Side chain choices for a nanobody against a toxin-activating lysine-acyltransferase

The binder, a nanobody, covers a patch of loops and the adjoining helices and strands on a toxin-activating lysine-acyltransferase from Pseudomonadota. This surface mixes charged side chains, hydrophobic ones and exposed backbone. Every structure here is computed, and every statement about binding is inferred from those structures rather than measured.

Target sequence: MNQKQLLDLGRISWLWQNSELHKEWQVGAMSRYVLPAVASNQYLIIEHEGTPVAYCSWALFDEQAESEYVVDPASLSPQRWNCGERLWFIDWISPFNPRFTWMLRAELNNRFPGYLARAMRVKKTTDKARIASFSGKGLSREESHALRRQYFADMVEGVQEVQQAGADINVHTISG

Starting nanobody: EVQLVESGGGLVQAGGSLRLSCVASGITFKDFHIAWYRQPPGNERDWVATIGSSRIVYADSVKGRFTVSRDNAKNTLYLQMNSLEPEDTATYYCWDILRDIWGQGTLVTVSS

Structure prediction before any mutation:
Amino acid sequence: MNQKQLLDLGRISWLWQNSELHKEWQVGAMSRYVLPAVASNQYLIIEHEGTPVAYCSWALFDEQAESEYVVDPASLSPQRWNCGERLWFIDWISPFNPRFTWMLRAELNNRFPGYLARAMRVKKTTDKARIASFSGKGLSREESHALRRQYFADMVEGVQEVQQAGADINVHTISG
Amino acid sequence: EVQLVESGGGLVQAGGSLRLSCVASGITFKDFHIAWYRQPPGNERDWVATIGSSRIVYADSVKGRFTVSRDNAKNTLYLQMNSLEPEDTATYYCWDILRDIWGQGTLVTVSS
Repeated sequence: MNQKQLLDLGRISWLWQNSELHKEWQVGAMSRYVLPAVASNQYLIIEHEGTPVAYCSWALFDEQAESEYVVDPASLSPQRWNCGERLWFIDWISPFNPRFTWMLRAELNNRFPGYLARAMRVKKTTDKARIASFSGKGLSREESHALRRQYFADMVEGVQEVQQAGADINVHTISG
Repeated sequence: EVQLVESGGGLVQAGGSLRLSCVASGITFKDFHIAWYRQPPGNERDWVATIGSSRIVYADSVKGRFTVSRDNAKNTLYLQMNSLEPEDTATYYCWDILRDIWGQGTLVTVSS
């Protein structure tokens, strides 16, 4: 851990405590969901007037890592954070003002204009996961639709293979 | 430490072609997610293309005219620019999008 990484961990921890989703999480959860992103520089912090106001981390999965993550988000290991080109937002914190969410989205579109990103969302009442998609601004409507269809088909097949291998689908969110 | 160095810029007449290079050091190419950006004089940086491990995506303004390729043995990314127009005049940068590392840029001037 260098000084910049340690400073950024402090910024992320401060955002975690200000997030209704994250504030009750154990510090140990950071070893799975924060430290690998910081170590691989796969995160973005938005500051406003010197204060951290938003944070996002991401992974780039191959087909297999994507399927295993969808089945069990707690299966995410450091080696899988950059093993392909299927972009997933792993953690997303913007607890203050909607404008900071827009700033984060703008920066991510600047970083990933040619990507179709996805994120896991979990409903508390059902423990079922829902997958949201975000088209990069550089994708045409046709390209985005083609990627959505391809990725959906690949994911359905991959999840079935993981389930046939005896893995249960566990809904693990960053909310713990 | 990852470093990116662009080269191959220069003066070219409209309708001409130019090939830019981006040489990467401190990383293997299979871990690379690199974008080409350009900054026209006095304007904001515009996205040109992104190359990942298996997929290349182009901005609409350059589709059909620009082609990205790579040489893994040389750790080099290429931008082949054909049918150049004066509006393609810009400083061209390569950007490691994971590590947020930019090259210093190479100037392309397209004269009418």

Positions are numbered sequentially along each chain, without an antibody numbering scheme. In the starting model, the binder's H33 in CDR1 lies against target L60 and E85 and hydrogen bonds to Y115 and the G84 backbone. CDR2 meets the target's E85, G114, Y115 and L147, while CDR3 gathers around its R111. Framework residues join in, with binder W47 on target P113 and G138, and binder K63 paired with target E143.

All changes are made in the binder. Each variant is built on, and compared with, the best design so far, which I call the parent.

The first variant has T to P at position 50 and G to K at position 52, both in CDR2, plus L to I at position 98 in CDR3. It is predicted to impair binding. P50 shifts from target Y115 to P113, K52 settles on Y115, and I98 touches target Q42 as well as L60. Binder R55 gains a salt bridge to target E143 but loses its hydrogen bond to the G114 backbone, and binder S54 loses its side chain bond to target E85. Those losses may outweigh the gains, and the parent stays.

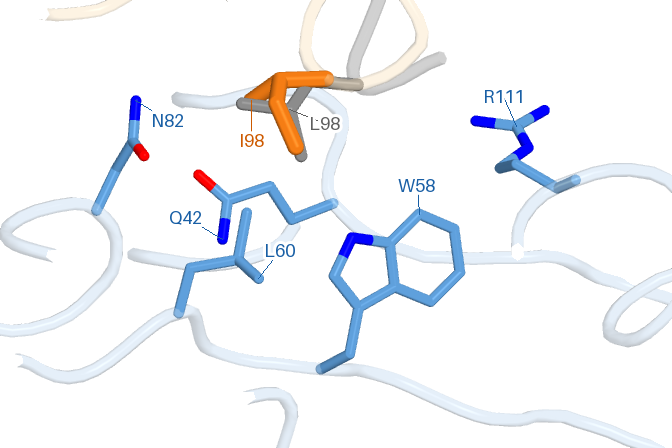
L to I at position 98 near target Q42 and L60, with the old side chain gray, the new one orange and target residues blue. These views use one predicted model apiece and draw its polar contacts as dashes; a bond that most other predictions lack is treated as absent in the text.

With T to P at position 50, L to F at position 98 and D to W at position 100, the modelled interaction gets much weaker. No reliable pose emerges, so only the old contacts offer clues. The parent's D100 in CDR3 forms a salt bridge with target R111, which a neutral tryptophan cannot replace.

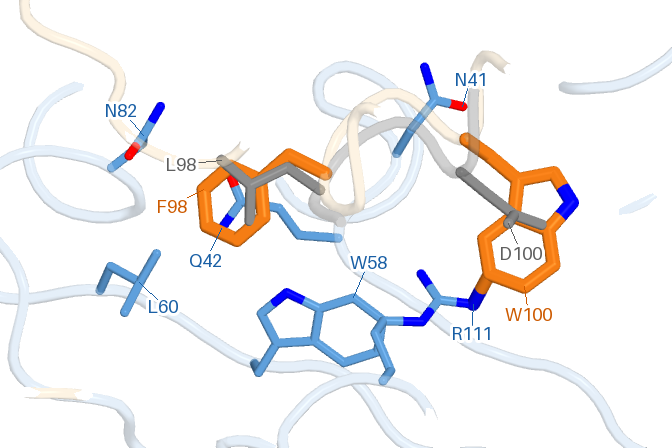
L to F at position 98 and D to W at position 100, beside target L60 and R111.

Next come S to Q at position 54, I to F at position 97 and D to P at position 100. Together they are predicted to weaken binding greatly, and the binder's placement becomes uncertain. In the parent, I97 in CDR3 rests on target R111 and F112 and bonds to R111 through its backbone. Proline removes the nearby negative charge and could also distort that loop.

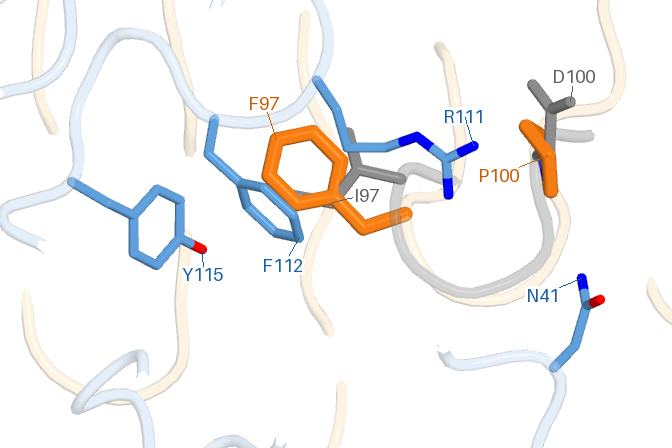
I to F at position 97 and D to P at position 100, overlaid on the parent's pose near target R111 and F112.

Combining S to T at position 53, R to H at position 55 and R to K at position 99 is predicted to impair binding. The model offers no trustworthy arrangement. The parent's S53 and R99 use their backbones to bond to target E85 and N41, respectively, so I suspect histidine, which may be too short to reach target G114 and L147 as R55 does.

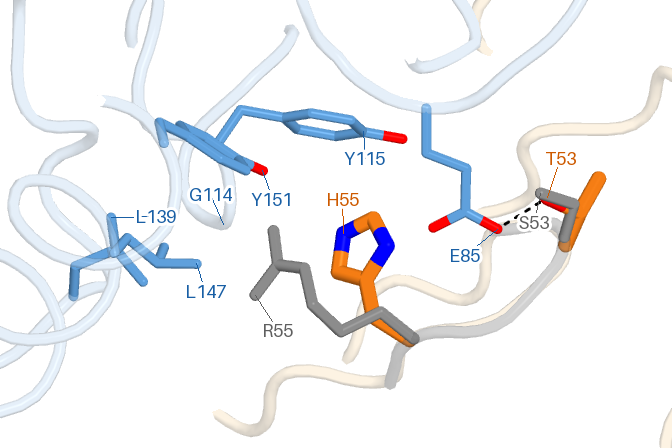
R to H at position 55 and S to T at position 53, with target E85, G114 and L147.

Another variant takes S to R at position 54, R to Y at position 55 and D to Y at position 100. The modelled interaction weakens sharply, with no dependable pose. Arginine might seem a natural partner for target E85, but it replaces a short hydroxyl side chain already bonded there. The salt bridge to target R111 is also given up.

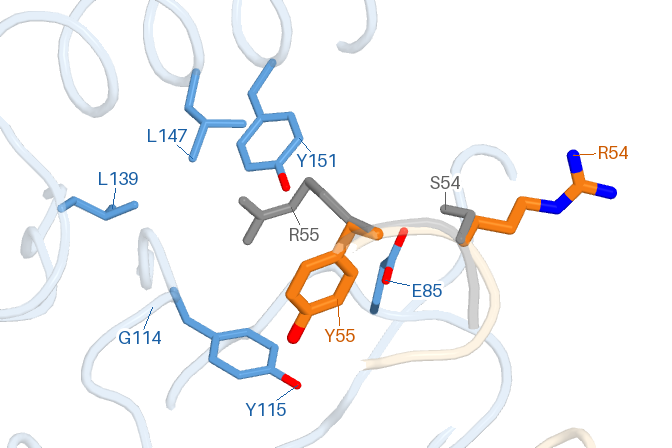
R to Y at position 55 and S to R at position 54, superimposed on the parent's pose by target E85 and L147.

Within CDR2, S to L at position 53, S to Y at position 54 and R to W at position 55 are predicted to impair binding severely. The complex is too uncertain to read contacts from. Three larger neighbours may crowd a turn whose backbone sits close enough to bond to target E85.

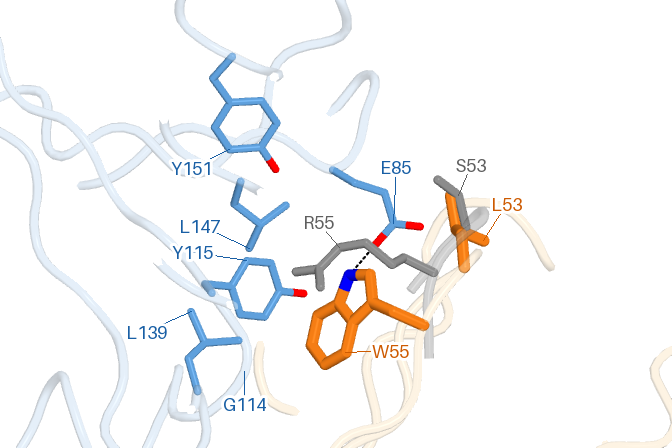
R to W at position 55 and S to L at position 53, near target E85, G114 and L147.

For T to R at position 50, G to N at position 52 and D to S at position 100, the prediction is far weaker binding and no settled pose. A long, charged arginine replaces the compact threonine lying on target Y115. Serine keeps position 100 small and polar, but offers no charge to target R111.

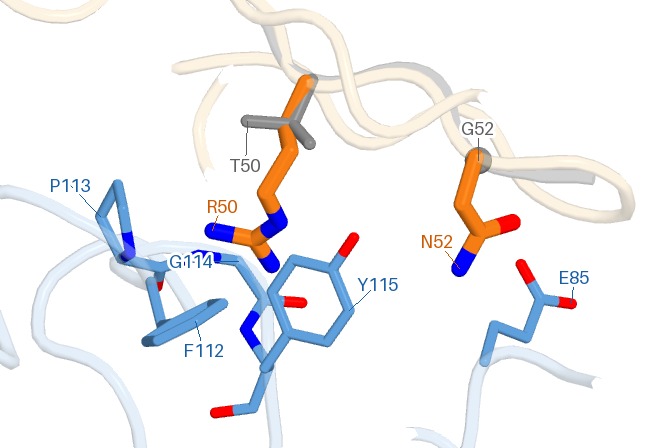
T to R at position 50 and G to N at position 52, placed on the parent's pose beside target E85 and Y115.

A variant with D to A at position 31, I to F at position 97 and D to F at position 100 is predicted to weaken binding substantially. Its docking is unresolved. D31 in CDR1 only grazes target N82, so the likelier cause is the pair of aromatic rings replacing residues that sit against target R111.

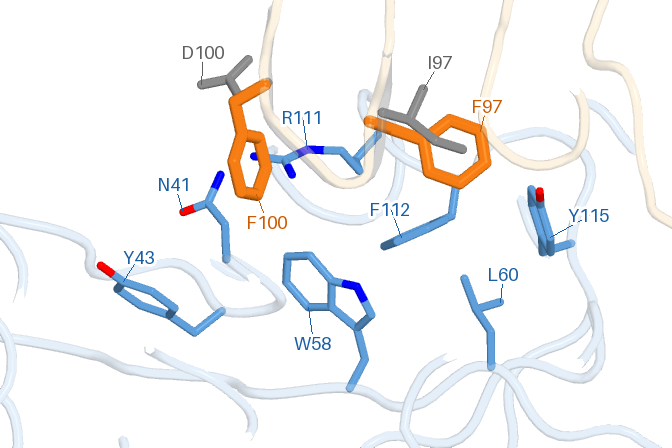
I to F at position 97 and D to F at position 100, set onto the parent's pose around target R111 and F112.

After S to V at position 54, I to L at position 97 and D to L at position 100, the modelled interaction is far weaker and lacks a credible pose. The sizes change modestly, but two polar groups disappear: the hydroxyl bonded to target E85 and the carboxylate paired with target R111. Nonpolar side chains can satisfy neither partner.

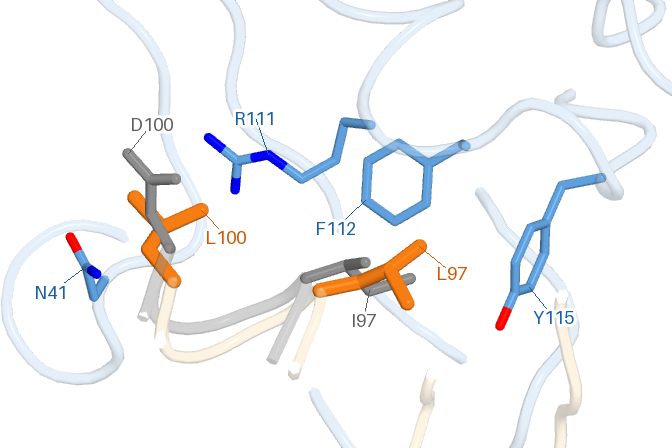
I to L at position 97 and D to L at position 100, next to target R111 and F112.

The next set is S to L at position 54, I to T at position 97 and L to R at position 98. It is predicted to impair binding heavily, leaving the orientation in doubt. Besides losing the hydroxyl at target E85, it makes two hydrophobic CDR3 residues polar. The new arginine replaces a contact with target L60 and might be repelled by target R111.

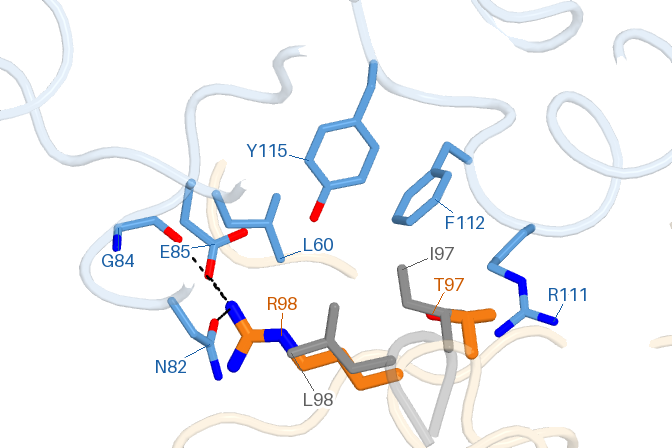
L to R at position 98 and I to T at position 97, with target L60, R111 and F112.

Changing H to Q at position 33, T to W at position 50 and R to K at position 55 makes the modelled interaction much weaker. No convincing complex forms in the model. The parent's H33 and T50 both meet target Y115, and a tryptophan may simply not fit there.

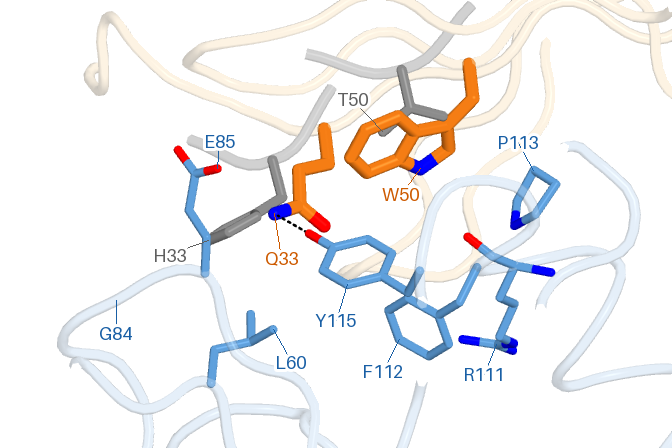
H to Q at position 33 and T to W at position 50, around target G84, E85 and Y115.

Then come S to I at position 53, S to T at position 54 and L to V at position 98. This variant is predicted to improve binding. I53 keeps the backbone bond to target E85 and adds packing against G84 and E85. T54 retains the serine's backbone and hydroxyl bonds to E85 while also leaning on it, and V98 trades target L60 for Q42. Extra packing with the hydrogen bonds intact is a plausible explanation, though no single change is isolated. All three carry forward into the new parent.

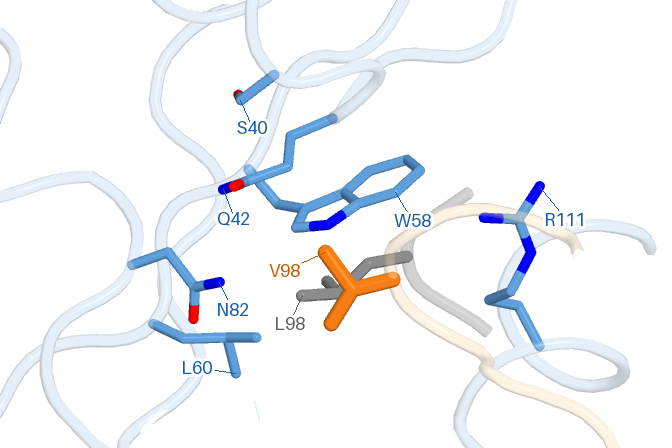
L to V at position 98, among target Q42, W58 and L60.

On that parent, R to Y at position 55, V to A at position 57 and I to V at position 97 are predicted to weaken binding greatly. The pose cannot be trusted. The parent's V57 in CDR2 covers target G114 and L139, and its I97 reaches target Y115 as well as R111 and F112. Trimming both could loosen the fit, but the cause is unresolved.

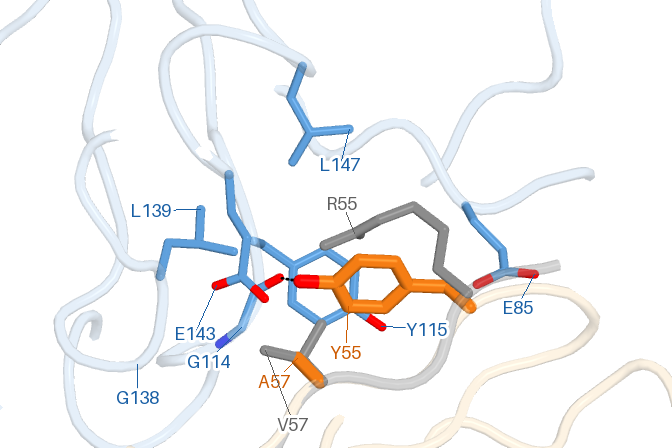
R to Y at position 55 and V to A at position 57, near target G114, L139 and L147.

With D to Y at position 31, R to A at position 55 and I to M at position 97, modelled binding again gets much weaker, without a clear placement. Alanine cannot supply R55's hydrogen bond to target G114 or its reach to L147. Flexible methionine may also brace less well against target F112 than a branched side chain.

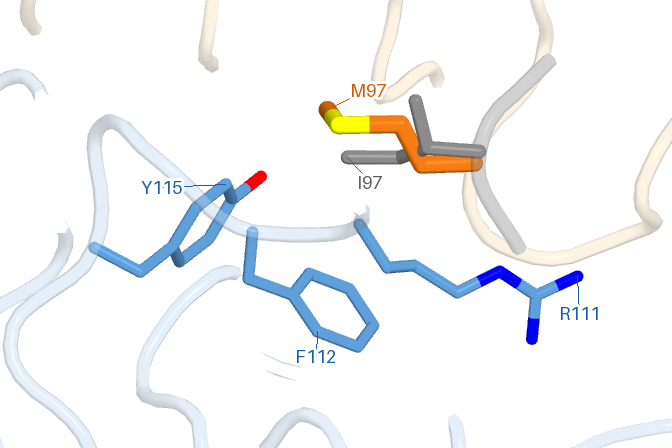
I to M at position 97, beside target R111, F112 and Y115.

The combination of I to N at position 53, T to H at position 54 and I to H at position 97 is predicted to impair binding. The backbone bonds to target E85 survive, but N53 no longer covers target G84 and H54 lacks the side chain bond to E85. H97 adds a hydrogen bond to the target's R111 backbone while losing its packing on that residue, and binder V57 leaves target L139. New hydrogen bonds appear elsewhere too, yet apparently do not compensate.

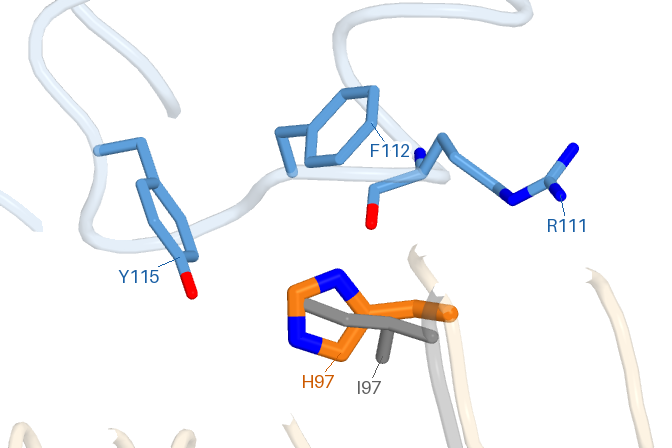
I to H at position 97, shown with target R111, F112 and Y115.

Another variant carries F to M at position 32, G to L at position 52 and I to V at position 97. The modelled interaction gets stronger. Position 32 in CDR1 has no lasting target contact either way. L52 lies against target E85 and Y115, which glycine only brushed. V97 keeps its backbone bond to target R111 and its contact with F112, but stops packing on R111 and Y115. Leucine filling a gap is my best guess, especially as V97 also appeared in a much poorer variant. All three changes join the parent.

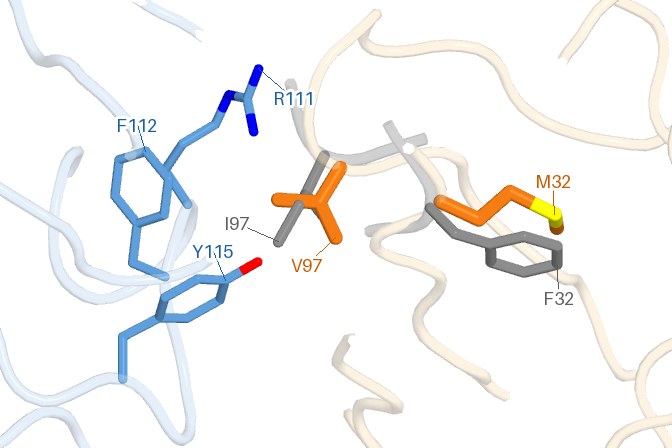
I to V at position 97 and F to M at position 32, with target R111, F112 and Y115.

Taking T to S at position 28, H to Q at position 33 and R to Y at position 55 is predicted to weaken binding. Position 28 in CDR1 makes no regular target contact. Q33 preserves the hydrogen bonds to target G84 and Y115 but loses L60, while Y55 reproduces the arginine's contacts with target G114 and L147. Binder I53 stops packing on target G84 and E85. The lost packing may matter more than the small gains at binder T50 and V98.

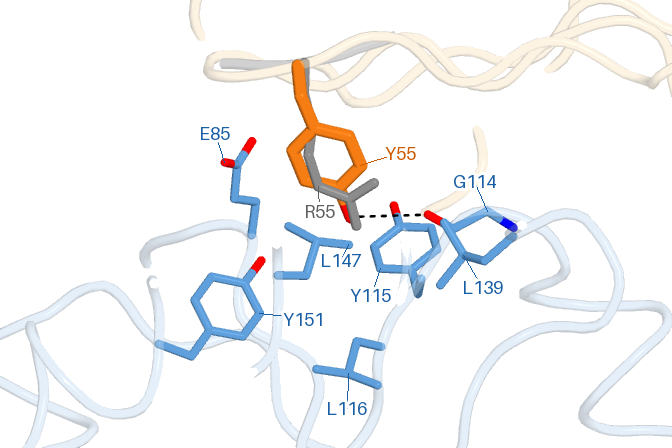
R to Y at position 55, near target G114, Y115 and L147.

With H to Q at position 33, R to Y at position 55 and V to A at position 57, the modelled interaction is weaker than the parent's. Q33 and Y55 behave as before, and I53 again loses its packing. A57 hardly reaches target G114 and L139, which valine covered. This suggests that preserving hydrogen bonds is not enough when the surrounding fit loosens, and the parent stays.

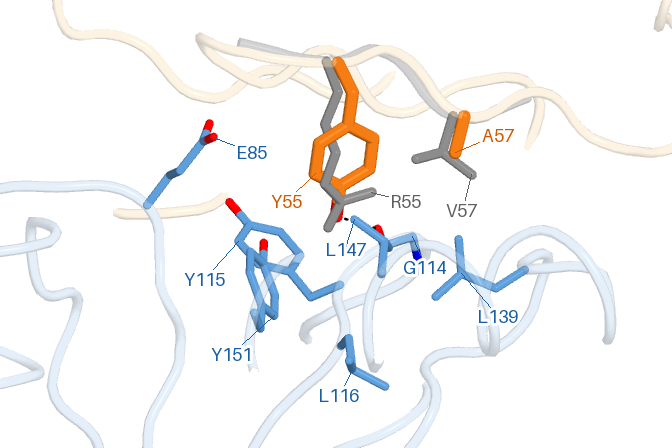
R to Y at position 55 and V to A at position 57, against target G114, L139 and L147.

The best design therefore differs from the start by M32, L52, I53, T54, V97 and V98. It is predicted to bind far more strongly than the starting nanobody, and its modelled interface is confident.

Final nanobody: EVQLVESGGGLVQAGGSLRLSCVASGITFKDMHIAWYRQPPGNERDWVATILITRIVYADSVKGRFTVSRDNAKNTLYLQMNSLEPEDTATYYCWDVVRDIWGQGTLVTVSS

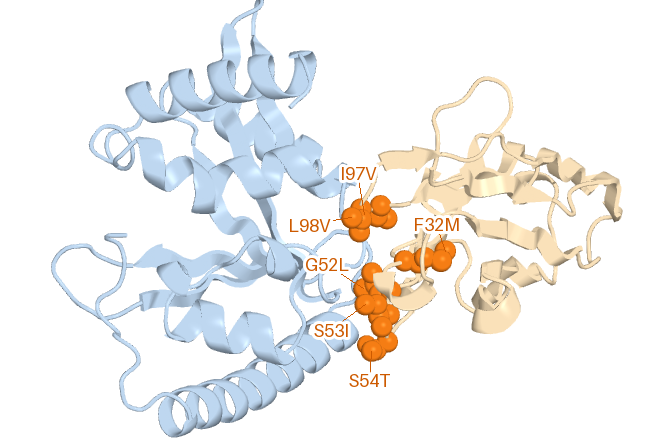
The whole final complex, with the target pale blue, the binder pale orange and the side chains that differ from the start as orange spheres.

Since changes always came in groups, the preferences at individual positions are inferences. Around target G84, E85 and Y115, the predictions favor close packing with hydrogen bonds preserved: histidine at binder position 33, compact threonine at 50, aliphatic side chains at 52 and 53, and a small hydroxyl side chain at 54. Toward target G114, L139 and L147, they favor arginine at 55 and valine at 57. The framework contacts from binder Y37, W47 and K63 persist but were never varied.

At target R111 and F112, the predictions favor binder W95, also untested, and small branched residues at 97 and 98, whose backbones both bond to R111 in the final model. Aspartate is the cautious choice at 100, since every variant replacing it fared much worse, although its salt bridge is not among the final model's contacts. The predictions disfavor combinations that remove the hydroxyl at 54, replace R55, shrink V57, or put bulky side chains at 50 and aromatic ones at 97.